Side-chain substitutions in a nanobody against a Micromonospora AP2 domain-containing protein

The target is an AP2 domain-containing protein from Micromonospora, or possibly one domain of it: MIVEQHWWNGDRTVRGRRDVYIRTDGQRWEVQAQIGGESGRSRVQECPSRAAATILADAWRGNHPAWRELPH

The starting binder is a 116-residue nanobody: QVQLQESGGGLVQPGGSLRLSCAASGDISNIALIGWYRQSPGKQRELVATISSNGKARHVYSVKGRFTISRENAKNAWYLQMNSLKPEDTGVYYCHAFDFEEPESWGQGTQVTVSS

Predicted complex (target, then binder):
């Protein structure tokens, strides 16, 4: 699985950091919510398409304006 | 911890309608997002619609214009209105509560069968 898109909530503290990823292997799609950076914990939801993953990733980021897309 | 219970499923002919309900109990103050998912036999569970705590609804393209997610004014129930049902909509429908900070919660599911 490769990272297709990545967002970060802009929080520079380990405890406050949240990331959202869209991952794919070309057929399967996942959305990952990451708490506390790379050593933290995560939740993953499988999606049948890029379109569904995009909708879910937007929903998990919510209405907080601090989210920014990062290069991957 | 939040507990979720779905209801409203059943057998319906193509073109028919159903309204699913999701009732929440426990500590509902931390629900950031409610979603409806469905699972057809032999397939993975897939997103259908979500609604955020601020009332913003999102629907996947396959149900847009046919399904509507909504929230009860009392903040402890959510609905999925399903119109123009097709055989492809058959599956077990699950309510899901998401928050970044809390363990996620799933309901036990309600069966929807669309068959002539």
């Amino acid at each position: 699985m490769i990272v297709e898109q990545h967002w970060w909530n802009g929080d520079r503290t380990v405890r406050g950091r949240r990331d959202v990823y869209i991952r794919t292997d070309g057929q399967r799609w996942e959305v990952q919510a990451q708490i506390g950076g790379e050593s933290g914990r995560s939740r993953v939801q499988e999606c049948p398409s890029r379109a569904a993953a995009t909708i879910l990733a937007d929903a998990w980021r919510g209405n907080h304006p601090a989210w920014r897309e990062l290069p991957h | 911890q939040v507990q979720l219970q779905e209801s409203g499923g059943g057998l319906v002919q193509p073109g028919g309608s159903l309204r699913l309900s999701c009732a929440a109990s426990g500590d509902i103050s931390n629900i950031a997002l409610i979603g409806w998912y469905r699972q057809s036999p032999g397939k993975q569970r897939e997103l259908v619609a979500t609604i955020s705590s601020n009332g913003k609804a999102r629907h996947v393209y396959s149900v847009k214009g046919r399904f509507t997610i909504s929230r009860e004014n009392a903040k402890n129930a959510w609905y999925l209105q399903m119109n123009s049902l097709k055989p492809e909509d058959t599956g077990v429908y699950y309510c899901h509560a998401f928050d970044f900070e809390e363990p996620e919660s799933w309901g036990q599911g309600t069966q929807v069968t669309v068959s002539s």

The site spans a helix carrying target I55, L56, D58, A59 and W60, and strands bearing the nonpolar V20, A33 and I35 and the positively charged R18, R41 and R43. The nanobody's CDR3 loop lies against the strands, while CDR1, CDR2 and part of the framework meet the helix.

Numbering runs sequentially along each chain and follows no antibody scheme. All structures and effects on binding are computed predictions, with nothing measured. Each mutant is compared with its parent, the best design up to that point.

Problem: True or false: R58G/D99P would boost the binder's predicted affinity.

Solution: False; predicted affinity goes down. Binder R58 lies against target I55, D58 and A59 and forms a salt bridge with D58, whereas glycine only grazes I55. Proline, which has no amide hydrogen, loses the backbone hydrogen bond from binder position 99 to target R43. The nanobody shifts, gaining contacts on the helix and losing framework contacts elsewhere. Either substitution could be responsible.

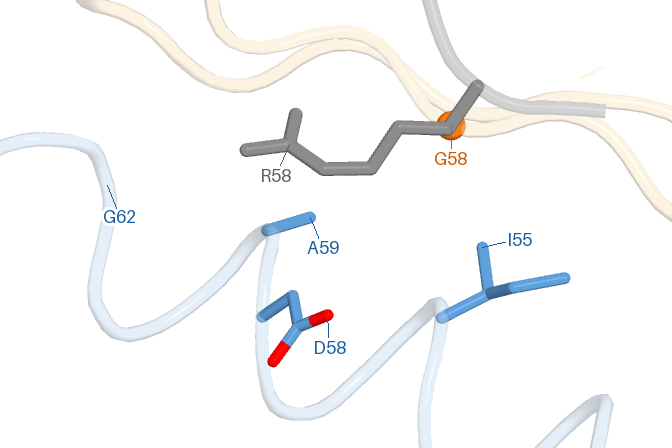
R58G beside target I55, D58, A59 and G62, with the old side chain gray, the new one orange and target residues blue. Dashes in these pictures mark polar contacts in a single prediction; the text counts only contacts that most of the models share.

Problem: Judge the F98V mutant: does predicted binding drop?

Solution: Yes, it drops sharply. Binder F98 rests against target A33 and W60, and with valine the nanobody cannot be placed reliably. A short, branched side chain probably cannot span the space between strand and helix.

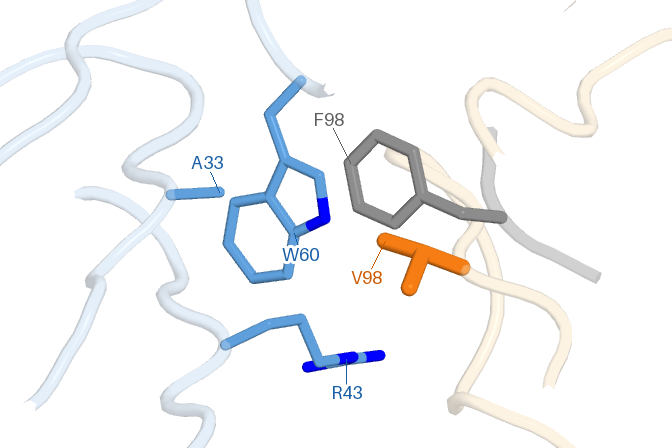
F98V with target A33, R43 and W60.

Problem: What is the expected affinity change for F100Y/E101Y/E102D?

Solution: A large decrease. In the parent, binder F100 nestles among target R18, V20, A33, I35 and W67, binder E101 pairs with target R18, and the backbone at all three positions hydrogen-bonds to target R41 or R43. The mutant has no dependable pose. Burying a hydroxyl or removing the salt bridge could hurt, but the effects cannot be separated.

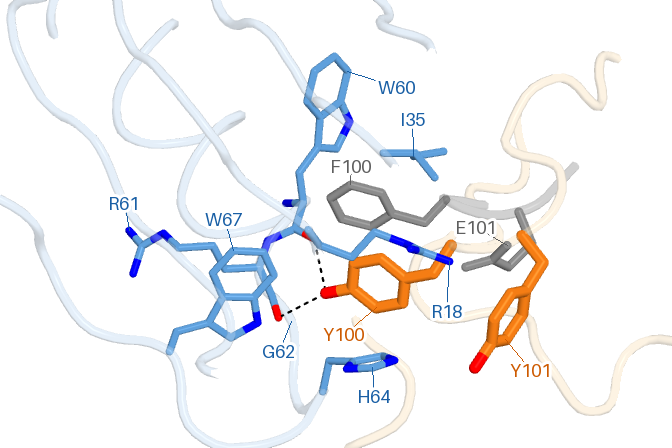
F100Y and E101Y amid target residues including R18, I35, W60 and W67.

Problem: Rank L33S against the parent: which is predicted to bind more strongly?

Solution: Neither; they look equivalent, and the parent stays. Serine keeps leucine's contact with target A59 and adds a hydrogen bond to its backbone. Binder Y37 also gains a hydrogen bond to target Q45, but lost contacts with target C47, P48 and D58 may offset these gains.

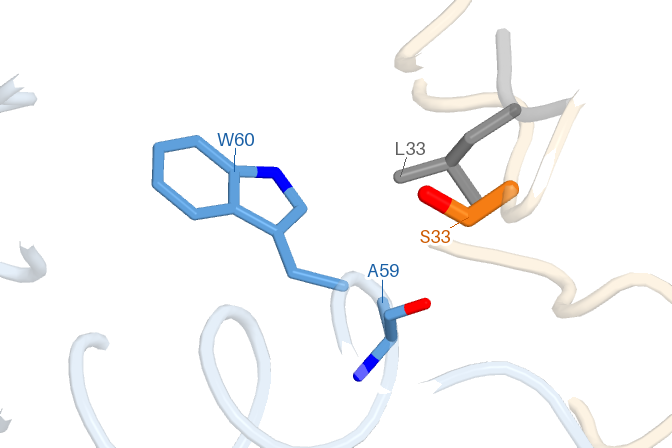
L33S next to target A59 and W60.

Problem: Consider F98R. Does it raise, lower or preserve modelled binding?

Solution: It lowers it greatly, leaving no trustworthy pose. Arginine is long enough to reach where the ring meets target A33 and W60, but its charge probably suits that nonpolar surface poorly.

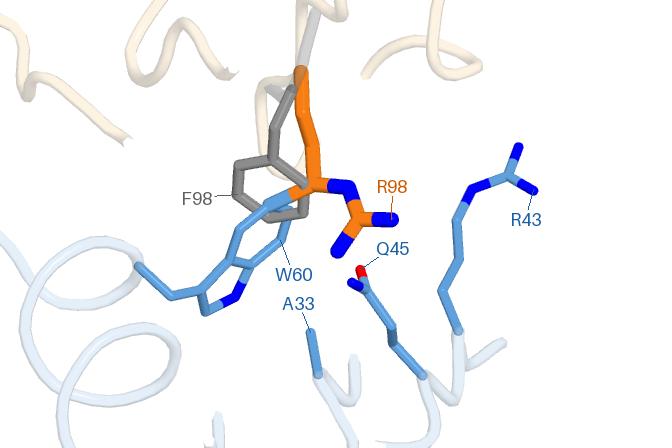
F98R with target A33, R43, Q45 and W60.

Problem: Does D99L/P103V/E104N leave predicted affinity intact?

Solution: No, it falls steeply. Binder D99 makes a backbone hydrogen bond to target R43, which binder P103 and E104 only brush. The mutant's placement is uncertain. Removing two negative charges near an arginine, or a proline that may shape CDR3, could account for the loss.

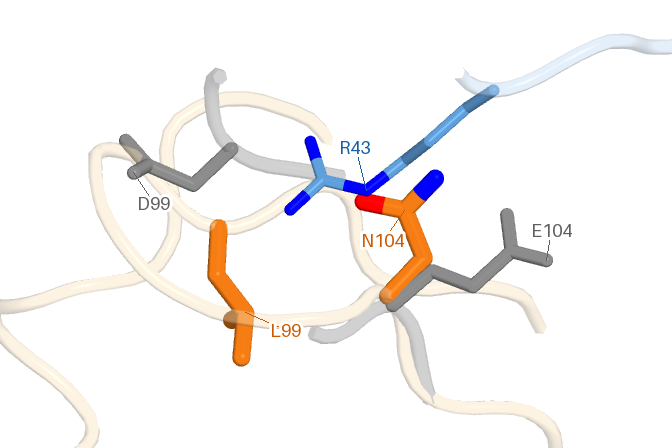
E104N and D99L near target R43, with the mutant laid onto the parent's pose.

Problem: True or false: R58K would boost computed affinity.

Solution: False; computed affinity goes far down, and no clear binding mode emerges. Lysine keeps the positive charge, so charge alone seems insufficient. Arginine's longer reach and flat guanidinium group may be what lets it pair with target D58 while lying along I55 and A59.

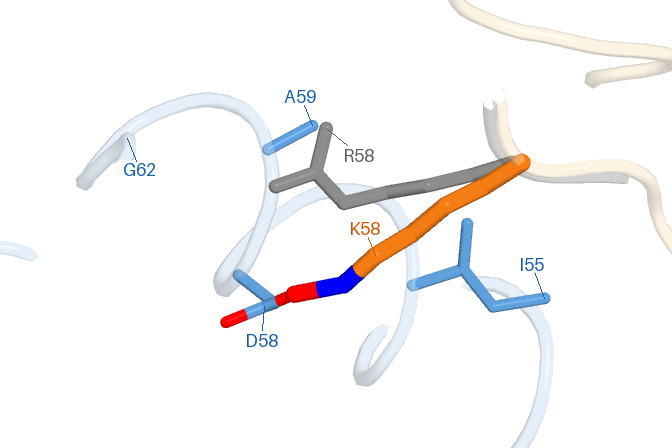
R58K beside target I55, D58, A59 and G62.

Problem: Judge the E104D mutant: does predicted binding drop?

Solution: No, it climbs, and this mutant becomes the parent. Binder E104 hardly meets target R43, whereas aspartate forms a salt bridge with it. The charge is unchanged, so the shorter side chain probably holds its carboxylate in a better position.

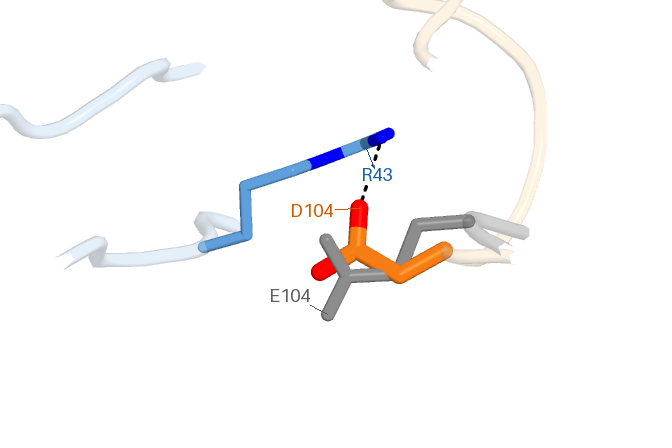
E104D with target R43.

Problem: What is the expected affinity change for S52T?

Solution: A large decrease. Binder S52 has no lasting target contact, and threonine only skims target A59. Meanwhile binder L47 loses its packing against target L56, as does binder R58 against target D58 and A59. In this parent, the added methyl group may disturb the fit along the helix.

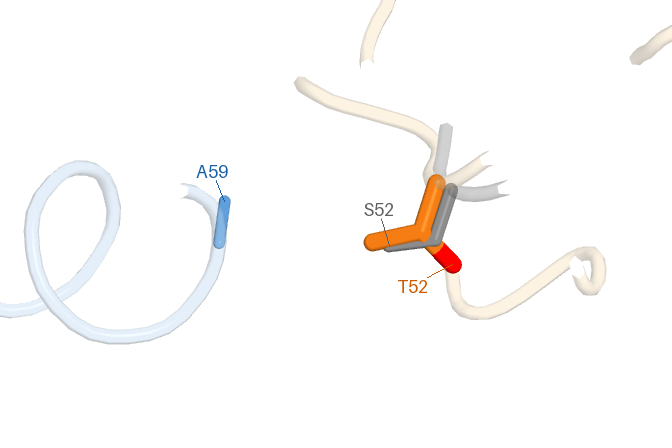
S52T near target A59.

Problem: Rank L33A/F100W against the parent: which binds more strongly in the model?

Solution: Neither; they look alike, so the parent stays. Alanine still touches target A59. Tryptophan keeps phenylalanine's contacts and adds a hydrogen bond to the backbone of target W60, as its ring NH allows. The contacts do not explain why this brings no net gain.

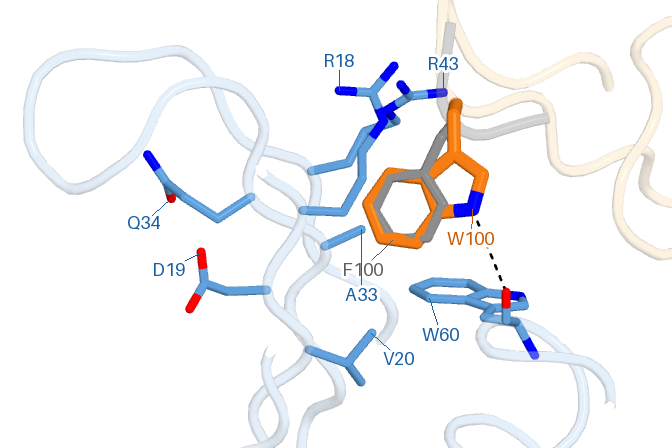
F100W among target residues including R18, V20, A33, R43 and W60.

Problem: Consider F98L. Does it raise, lower or preserve predicted binding?

Solution: It lowers it severely. In this parent, binder F98 contacts target A33, R43 and W60, while the leucine mutant finds no reliable pose. Being nonpolar is apparently not enough, and the ring's size and flatness probably matter.

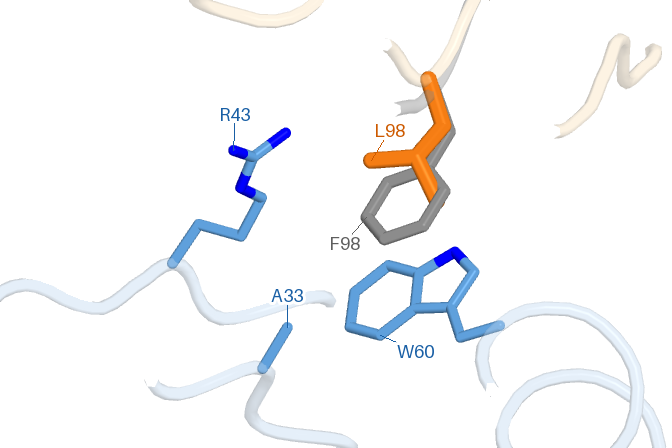
F98L laid onto the parent's pose, with target A33, R43 and W60.

Problem: Does L33A/S52T/F100W leave computed affinity intact?

Solution: No, it actually increases, and all three substitutions pass into the new parent. Binder A33 and T52 both sit against target A59, and binder W100 again hydrogen-bonds to the backbone of target W60, although binder R58 gives up some packing. S52T alone is harmful and the other two together are neutral, so the substitutions depend on one another. Perhaps the smaller residue at binder position 33 leaves room for threonine.

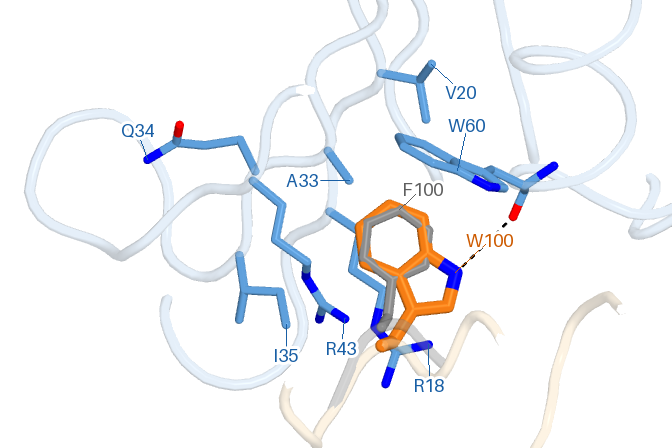
F100W with target residues including R18, V20, A33, I35 and W60.

Problem: True or false: T50K/H59R/F98Y would boost predicted affinity.

Solution: False; predicted affinity plunges, and the pose becomes unreliable. In the parent, binder T50 lies against target A59, binder H59 grazes target I55, and binder F98 meets target A33, R43 and W60. Lysine might crowd the helix, or tyrosine's hydroxyl might not fit, but no one substitution can be blamed.

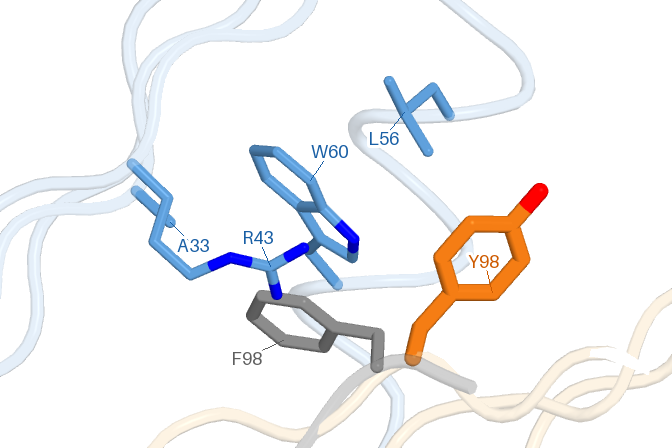
F98Y with target A33, R43, L56 and W60.

Problem: Judge the H59T/D99Y/P103H mutant: does modelled binding drop?

Solution: No, it holds steady, and the parent is kept. Binder positions 59 and 103 still only brush the target. Tyrosine retains the hydrogen bond to target R43, which uses the binder's backbone and so need not depend on aspartate. Elsewhere, contacts gained with target Q45, I55 and G62 may balance those lost with A33 and A59.

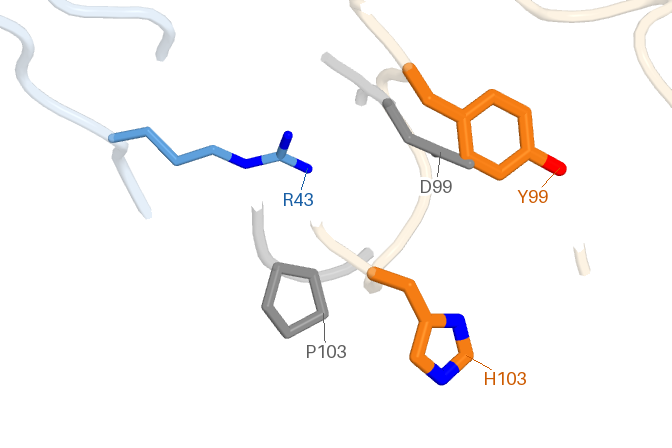
D99Y and P103H near target R43.

Problem: What is the expected affinity change for N30G/A32I?

Solution: An increase, making this mutant the parent. Binder A32 scarcely reaches target A59, whereas the larger isoleucine settles against target W60. Binder N54 also gains contact with target N63. Binder position 30 has no stable target contact before or after. The new nonpolar packing is a plausible cause, though glycine may help by letting CDR1 bend differently.

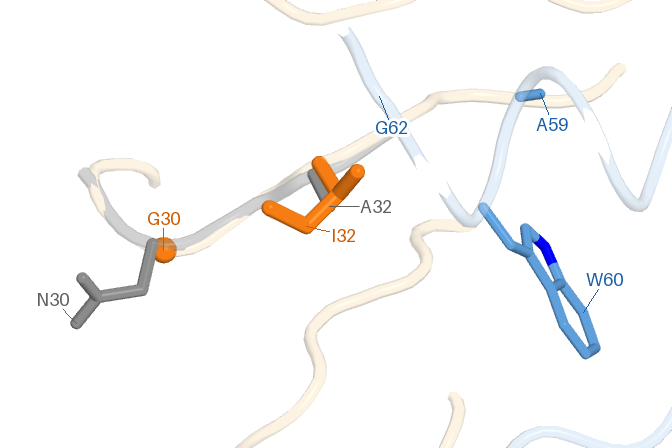
A32I and N30G with target A59, W60 and G62.

Problem: Rank the binder mutant A33V/R58Y against the parent: which is predicted to bind more strongly?

Solution: The parent does. Valine touches target W60 as well as A59, and tyrosine lies along target I55, D58 and A59. However, the salt bridge to D58 becomes a hydrogen bond, and binder T50 and N54 lose contact with target A59 and N63, respectively. The missing charge or valine's bulk may outweigh the added packing.

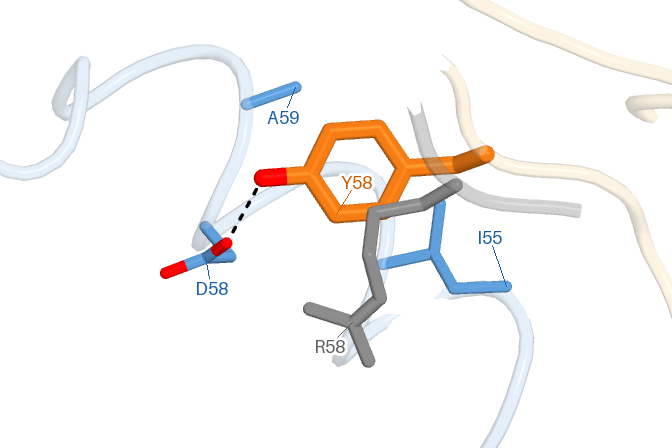
R58Y beside target I55, D58 and A59.

The best design overall carries N30G/A32I/L33A/S52T/F100W/E104D. It has a confidently modelled interface and is predicted to bind far better than the starting nanobody.

Its sequence is: QVQLQESGGGLVQPGGSLRLSCAASGDISGIIAIGWYRQSPGKQRELVATITSNGKARHVYSVKGRFTISRENAKNAWYLQMNSLKPEDTGVYYCHAFDWEEPDSWGQGTQVTVSS

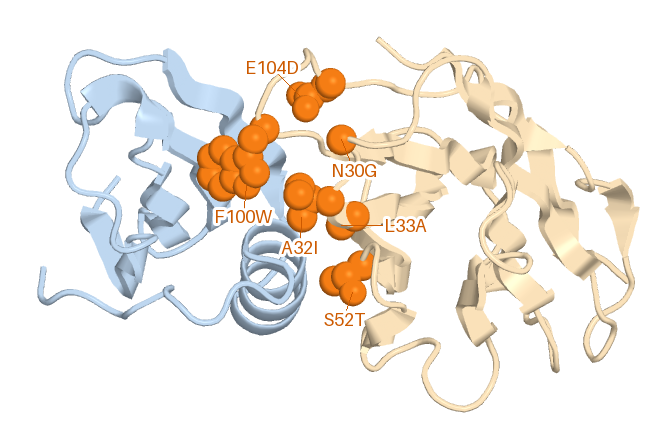
The whole final complex, with the target pale blue, the binder pale orange and side chains that differ from the start as orange spheres.

Along the target's strands, the predictions favor a CDR3 with two aromatic anchors and well-placed acids. Binder F98 fits against target A33, R43 and W60, while phenylalanine or tryptophan at binder position 100 covers the patch around target V20 and I35. Binder E101 pairs with target R18 and R41, and aspartate is preferred to glutamate at binder position 104, opposite target R43. That arginine also holds the backbone of binder positions 99, 100 and 102 through hydrogen bonds.

Along the helix, the predictions favor arginine at binder position 58 for target D58, and binder I32, introduced together with G30, against target W60. Framework residue L47 covers target I55 and L56, and the compact binder residues A33, T50 and T52 gather around target A59.

The predictions argue against valine, leucine or arginine at binder position 98, and against lysine at 58. Every other mutant that replaces F98 or R58 also fares worse, though each carries additional substitutions. Binder T52 is best avoided on its own, and is favored here only in combination with L33A/F100W.